The target is arsenate reductase: MKVYGLRACDTCRKAIRALAEAGHDPVLVDVRETPLDDATRARFLDAFGERLLNTRSTTWRGLPEAERARPPGEILADHPAAMKRPVIETGTGALHLGWDAGVRSALL

The starting antibody Fv, with VH and VL each numbered sequentially: VH: QVQLQESGAGLVKPSETLSLTCGVAGGKINSRLYSWIRQPPGKGLEWIGEIIVGVFTDYNPSLKSRVTISVDTSKSQFSLKLSSVTAADTAVYYCARFAYDVPTRTKSSYWGQGTLVTVSS VL: DIQMTQSPSILSASVGDRVTITCRASQSVGNELAWYQQKPGKAPTLVIYDATNLKSGVPSRFSGTESGTEFTLTISSLQPDDFATYYCQQYFGSPWTFGQGTKLEIK

The predicted pose of the binder on its target:
Amino acid sequence: MKVYGLRACDTCRKAIRALAEAGHDPVLVDVRETPLDDATRARFLDAFGERLLNTRSTTWRGLPEAERARPPGEILADHPAAMKRPVIETGTGALHLGWDAGVRSALL
Amino acid sequence: QVQLQESGAGLVKPSETLSLTCGVAGGKINSRLYSWIRQPPGKGLEWIGEIIVGVFTDYNPSLKSRVTISVDTSKSQFSLKLSSVTAADTAVYYCARFAYDVPTRTKSSYWGQGTLVTVSS
Amino acid sequence: DIQMTQSPSILSASVGDRVTITCRASQSVGNELAWYQQKPGKAPTLVIYDATNLKSGVPSRFSGTESGTEFTLTISSLQPDDFATYYCQQYFGSPWTFGQGTKLEIK
């Protein structure tokens, strides 16, 4: 089970803690340290579309207007911290976005 | 059944490093959550920090500059180091594991018996 | 840090009494709260988890409630084995914080 996000992200840490406590084998993939390859980014965008962009993040709000107008895949390639987090990939390849009650119900 | 046991020196001189080891029996250590918690004599419980083995560590901000939690997976042990100790660090130190069984929706905690560490010259 | 404030600090009671211990969080913790029992010289043991769920093997006279940021542990008919110190603990946000404890002692 892979948890894509940032090492300093509180929501990512909380998700990992809950998954480990529940007996899963979570692995943190820090997207700044290990950028998504093009195929993985495309899979995430196919699953979530523009919901994958964290438009409330400091990274997004710091982007020039012209940069924010680019295709989401290009934005996330250049600015990994603009990705909404966590993205959780199960062993079967199912994808989840965030750590809300629905995601917790599905994974816990 | 997961079983935990603390070991280490029970007496540490001021300014030196407190060092404890927790032996883990009867359970997988990788990708599992283990914690250090302490209790000064006659006082309450304080969370020191935790390790999800092979994933990350997290520390109480009040201790973060002085604490290190590490693991030796070949020996099924994790360790606590607390540097620059003072008398305020005198406490019973517990190692613990927390688990949640999804099928039964049951939370469990497994604690060592605790070991007293006294900081005294 | 999320502060957990327990009351009372000391509770004197007799066998057979109904007792209630209160724990208040400084901010919302959802239902991510546990109650622990600790006897002298022993590690804490889990009594209640997720605010209201009784841990397996704990007598049914123990119960927990949740209302906003206020949580209670109730023992409906106190038994000799119940004299101990009780701690609440939140696990909603790091650092994981405990209440200061409530010592339940014989009157």

Nothing here has been assayed, and all structures and effects on binding are computed predictions.

## Trial 1: VH 50

Change E to T at VH position 50 and the design is predicted to bind more weakly than its parent, the starting Fv. VH E50 forms a salt bridge with target R17, which a short, neutral threonine cannot replace. The variant has no reliable pose, so that explanation is an inference. The parent stays.

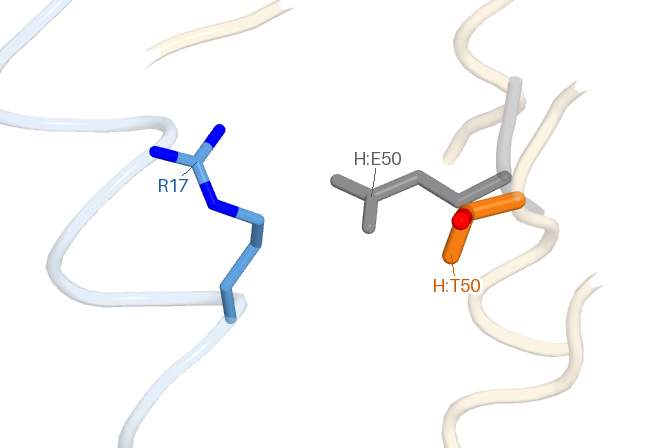
E to T at VH position 50 beside target R17, with the old side chain gray, the new one orange and target residues blue. Each close-up shows one of several predicted models, with close polar atoms joined by dashes; only those that persist from model to model count as bonds in the text.

## Trial 2: VH 52 and 56

If VH takes on I to F at position 52 and F to Y at position 56, its predicted engagement with the target is severely impaired. In the parent, VH I52 rests against target I16, R17 and A20, and VH F56 against target R13 and I16. The new contacts are uncertain, but a ring at 52 may crowd this helix, and a hydroxyl at 56 may lack a partner. Neither change is kept.

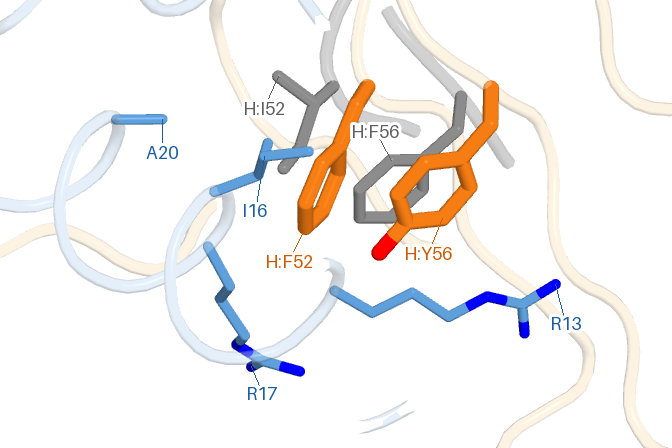
I to F at VH position 52 and F to Y at 56, with target R13, I16, R17 and A20.

## Trial 3: VH 52 and 56

The variant with I to E at VH position 52 and F to E at VH position 56 is predicted to bind far worse than the parent. Glutamates might seem to suit target R13 and R17, but the original side chains also cover target I16. No dependable pose emerges, plausibly because charge substitutes poorly for nonpolar packing. Both changes are dropped.

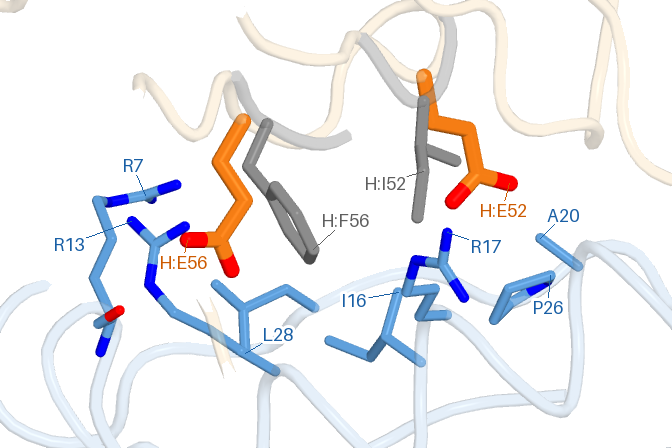
I to E at VH position 52 and F to E at 56, overlaid on the parent's pose, with target residues including R13, I16, R17 and A20.

## Trial 4: VH 107

Predicted affinity after K to Q at VH position 107 stands below that of the parent. The lysine pairs with target E21. Glutamine cannot be placed with confidence, but it lacks the positive charge for that salt bridge, which probably explains the loss. Lysine stays.

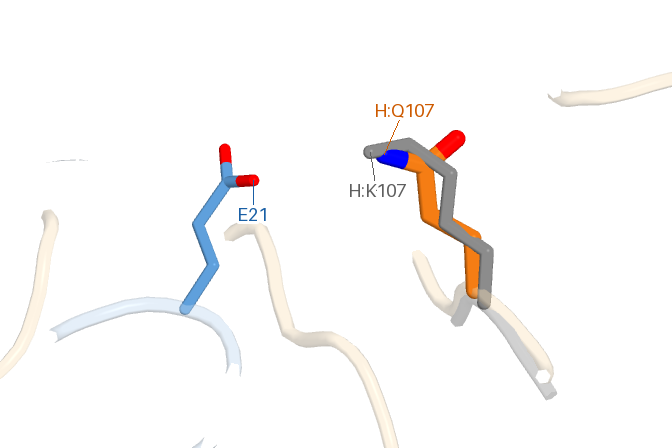
K to Q at VH position 107, with target E21.

## Trial 5: VH 33 and 52

The sequence containing L to K at VH position 33 and I to L at VH position 52 binds more loosely in the model. Both original residues lie against target R17. Lysine could repel that arginine, and leucine's different branching could fit the helix less well. The pose is unresolved and the effects cannot be separated, so the cause stays open. The parent stands.

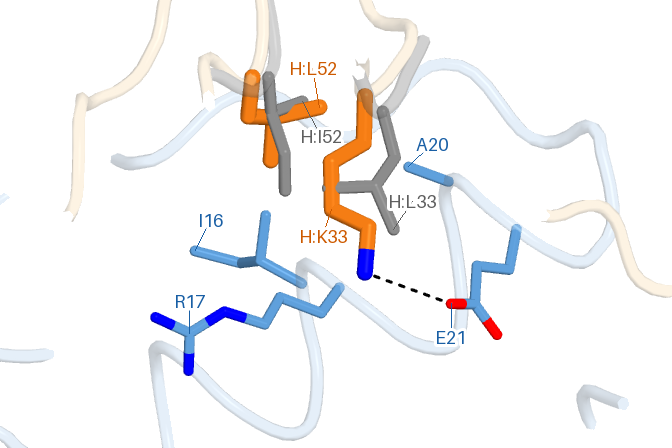
L to K at VH position 33 and I to L at 52, with target I16, R17, A20 and E21.

## Trial 6: VL 92

Assuming VL acquires F to Y at position 92, the complex is expected to be about as stable as before. Either residue hydrogen-bonds to target K14 through its own backbone, an interaction that needs no side-chain hydroxyl. The change is not carried forward.

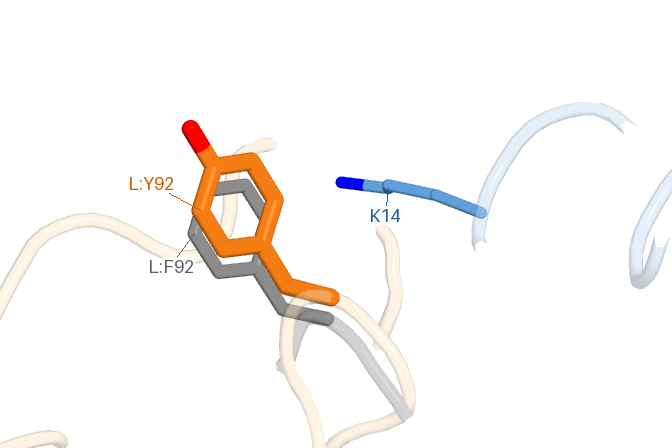
F to Y at VL position 92, with target K14.

## Trial 7: VH 98, 100 and 107

Change F to M at position 98, Y to E at 100 and K to T at 107, all in VH, and predicted binding weakens. The original residues surround target E21: VH F98 grazes it, Y100 packs against it with a backbone-to-backbone hydrogen bond, and K107 supplies the opposite charge. The new geometry is uncertain, but adding an acid while removing a base probably disfavors this glutamate. None is kept.

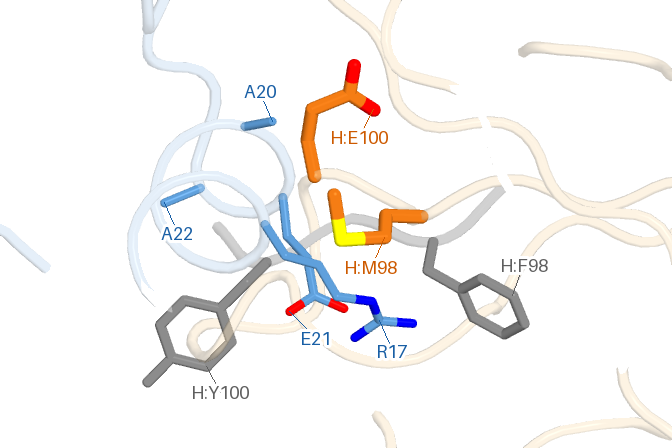
Y to E at VH position 100 and F to M at 98, overlaid on the parent's pose, with target R17, A20, E21 and A22.

## Trial 8: VH 52 and VL 96

If the binder takes on I to K at VH position 52 and W to D at VL position 96, its engagement is predicted to suffer badly. Both original side chains give target R17 a nonpolar surface to lie on. Charged replacements probably spoil that packing, though the model offers no trustworthy pose. The parent is unchanged.

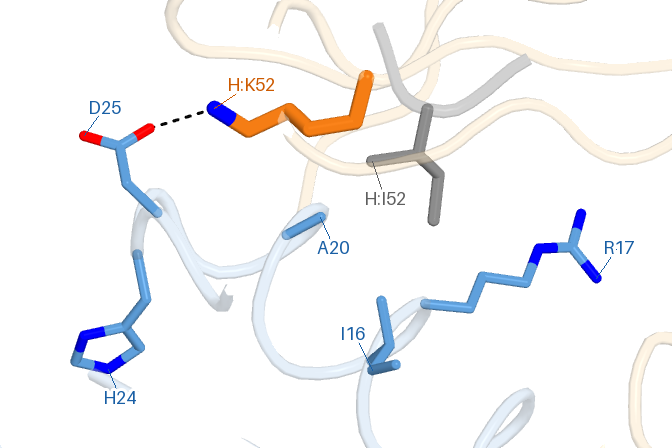
I to K at VH position 52, with target I16, R17, A20, H24 and D25.

## Trial 9: VH 28, 30 and 56

The VH variant with K to R at position 28, N to H at 30 and F to M at 56 is predicted to bind about as well as the parent. VH R28 preserves the salt bridge to target D25, while VH H30 gives up only a glancing contact with it. VH M56 still covers target R13 and I16, suggesting that a ring is optional there. The parent stays.

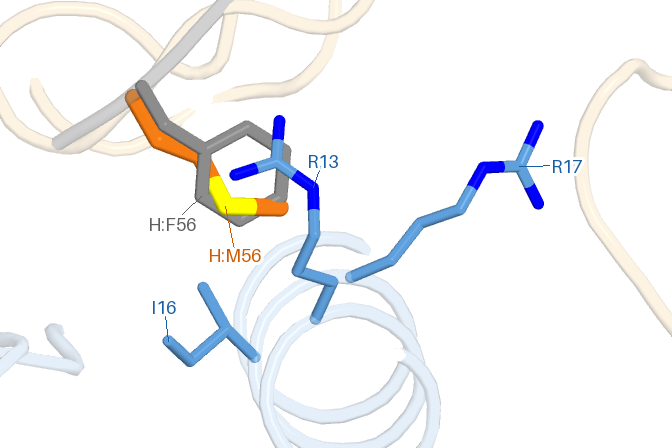
F to M at VH position 56, with target R13, I16 and R17.

## Trial 10: VH 52 and 57, VL 92

Computed affinity after I to W at VH position 52, T to S at VH position 57 and F to W at VL position 92 falls far below the parent's. VH T57 and VL F92 use their backbones to bond with target R13 and K14, respectively, whereas VH I52 fits against the helix. Excess bulk at 52 is therefore a reasonable suspect, but it is not isolated and the pose is unreliable. All are dropped.

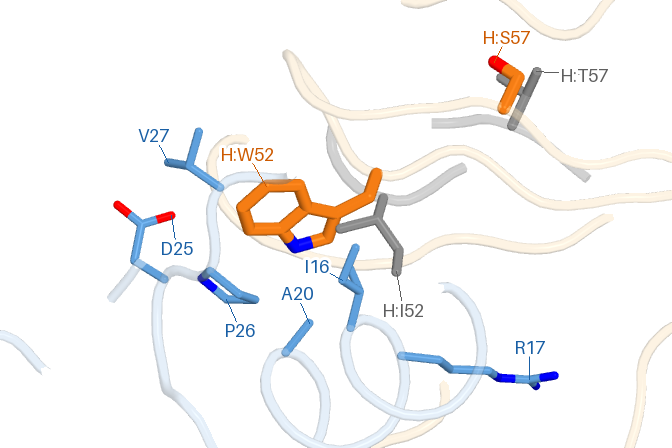
I to W at VH position 52 and T to S at 57, with target residues including I16, R17 and A20.

## Trial 11: VL 32

The sequence containing E to R at VL position 32 is predicted to hold the target more loosely. VL E32 makes a salt bridge with target K14. Reversing the charge presumably turns attraction into repulsion, although the arginine's placement is uncertain. Glutamate stays.

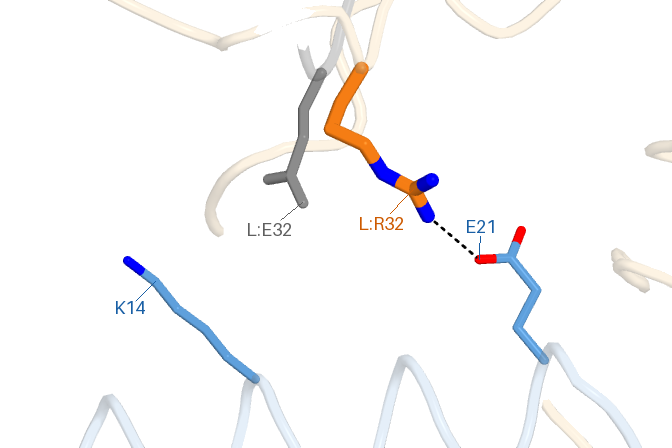
E to R at VL position 32, with target K14 and E21.

## Trial 12: VH 98 and VL 96

With F to W at VH position 98 and W to Y at VL position 96, the modelled complex is about as stable as before. The larger VH W98 rests more fully on target E21, VL Y96 maintains packing with target R17, and VH Y100 reaches target L108. The added contact brings no clear benefit, and the parent stands.

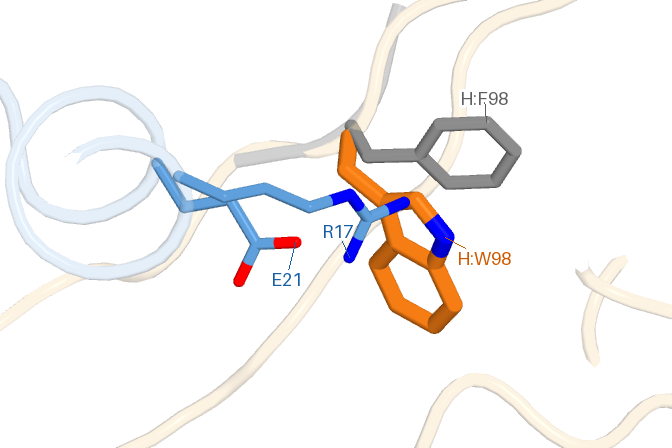
F to W at VH position 98, with target R17 and E21.

## Trial 13: VH 31, 99 and 100

Change S to W at position 31, A to H at 99 and Y to E at 100, all in VH, and the design ends up a weaker predicted binder. The small VH S31 and A99 sit by target D25 and E21, where larger residues may not fit. VH E100 would again put an acid near target E21. Without a settled pose these remain possibilities. None is kept.

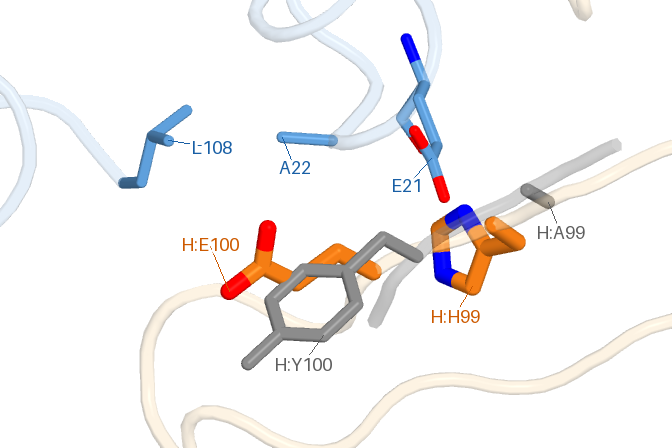
Y to E at VH position 100 and A to H at 99, with target E21, A22 and L108.

## Trial 14: VH 31

If VH takes on S to G at position 31, its predicted engagement is enhanced. Serine packs against target D25, while glycine only brushes target A20, D25 and P26. VH Y100 gains contact with target L108, but VH R32 loses its hydrogen bonds to the backbone of target G23 and H24, and VH V102 leaves target A22. The contacts do not readily explain the gain, though glycine's flexibility may let the loop settle more comfortably. This variant becomes the parent.

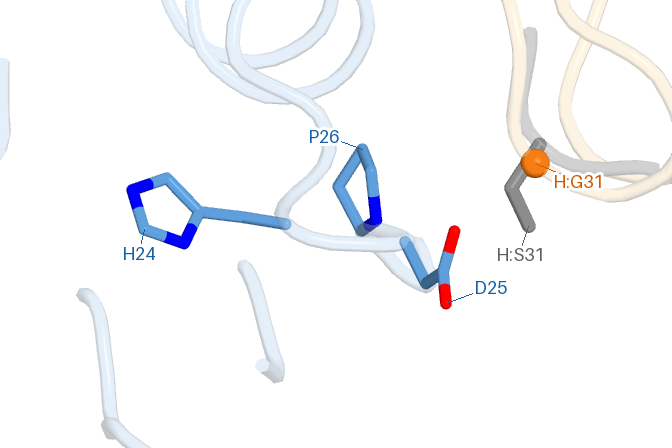
S to G at VH position 31, with target H24, D25 and P26.

## Trial 15: VL 93, 94 and 96

The VL variant with G to S at position 93, S to L at 94 and W to R at 96 is predicted to bind better than the parent. VL position 93 makes no lasting target contact either way, and VL L94 newly grazes target R13. VL R96 packs against target R17 as tryptophan does, despite bringing like charges together.

Elsewhere, VH F56 gains packing with target L28 and VL F92 with target K14. VH I52 loses target A20, and VH T57 loses its backbone hydrogen bond to target R13. The new packing may outweigh these costs, but no single change can be credited. All three pass into the parent.

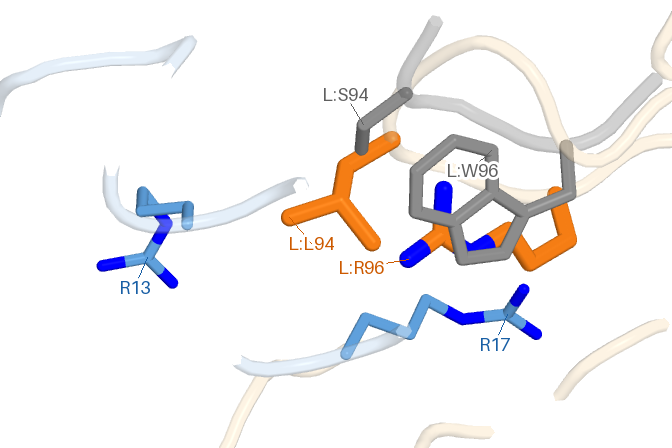
W to R at VL position 96 and S to L at 94, with target R13 and R17.

## Trial 16: VH 107 and VL 92

Predicted affinity after K to R at VH position 107 and F to D at VL position 92 stands above the parent's. In this parent VH K107 only skims target E21, whereas arginine forms a salt bridge with it. VL D92 trades packing against target K14 for a salt bridge, and its backbone now bonds to target R17 as well as K14.

VH I52 regains target A20, VH K28 packs against target D25, and VH R105 bonds to the backbone of target S105. Target R17 loses its bridge to VH E50 and its packing with VL R96, and VH L33 leaves target E21. Better charge pairing plausibly explains the joint gain. Both changes are carried forward.

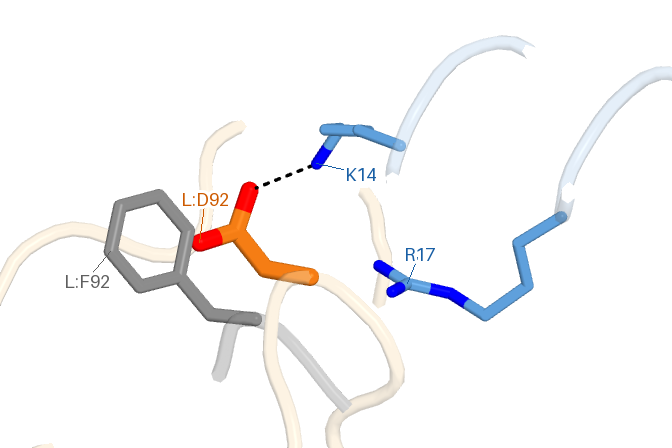
F to D at VL position 92, with target K14 and R17.

## Trial 17: VH 107

The sequence containing R to S at VH position 107 is predicted to bind far more loosely. The short, neutral serine loses the salt bridge to target E21 and finds no stable replacement. VH R105 also loses its hydrogen bonds to the backbone of target S105 and L108, suggesting that the bridge helps position CDR-H3. Arginine stays.

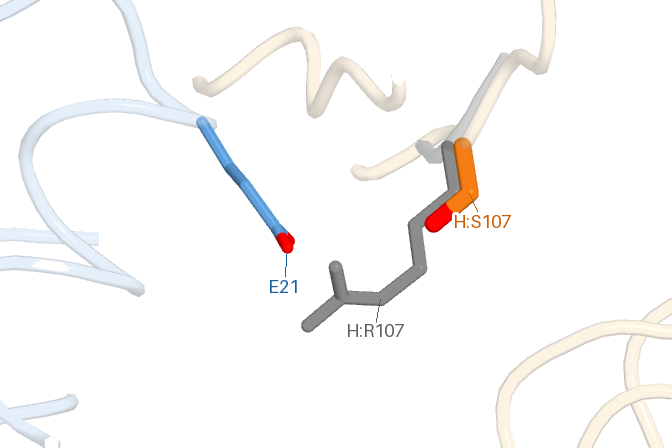
R to S at VH position 107, with target E21.

## The resulting design

The best design is that of trial 16, predicted to bind far better than the start. It carries VH G31 and R107 with VL D92, S93, L94 and R96.

Its sequence: VH: QVQLQESGAGLVKPSETLSLTCGVAGGKINGRLYSWIRQPPGKGLEWIGEIIVGVFTDYNPSLKSRVTISVDTSKSQFSLKLSSVTAADTAVYYCARFAYDVPTRTRSSYWGQGTLVTVSS VL: DIQMTQSPSILSASVGDRVTITCRASQSVGNELAWYQQKPGKAPTLVIYDATNLKSGVPSRFSGTESGTEFTLTISSLQPDDFATYYCQQYDSLPRTFGQGTKLEIK

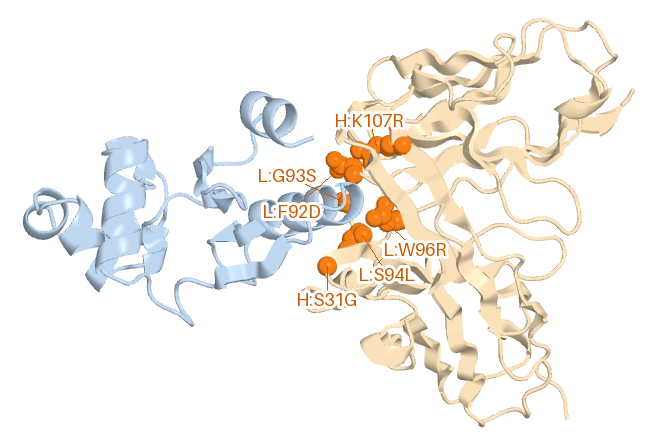
The whole final complex, with the target pale blue, the binder pale orange and side chains that differ from the start as orange spheres.

## What the target favors

The predictions favor nonpolar packing on the target helix around I16, R17 and A20, supplied by VH L33, I52, V55 and F56. Isoleucine is the safest choice at VH 52, since every variant replacing it fares worse, although each also carries other changes. Methionine appears tolerable at VH 56, and glycine is preferred to serine at VH 31.

Around that patch, the predictions favor complementary charges. Target E21 calls for a long, basic side chain at VH 107, and in the final model it also pairs with VL R96. Target K14 pairs with acids at VL 32 and 92, target D25 with VH K28 and R32, and target R13 with VH D58. VH Y100, V102 and R105 extend the interface to the target's C-terminal end.

The predictions argue against neutralizing VH 107, reversing the charge at VL 32 and, at least in the starting design, removing the acid at VH 50. With less certainty, because the changes come in groups, they also disfavor bulky or charged residues at VH 52 and an acid at VH 100.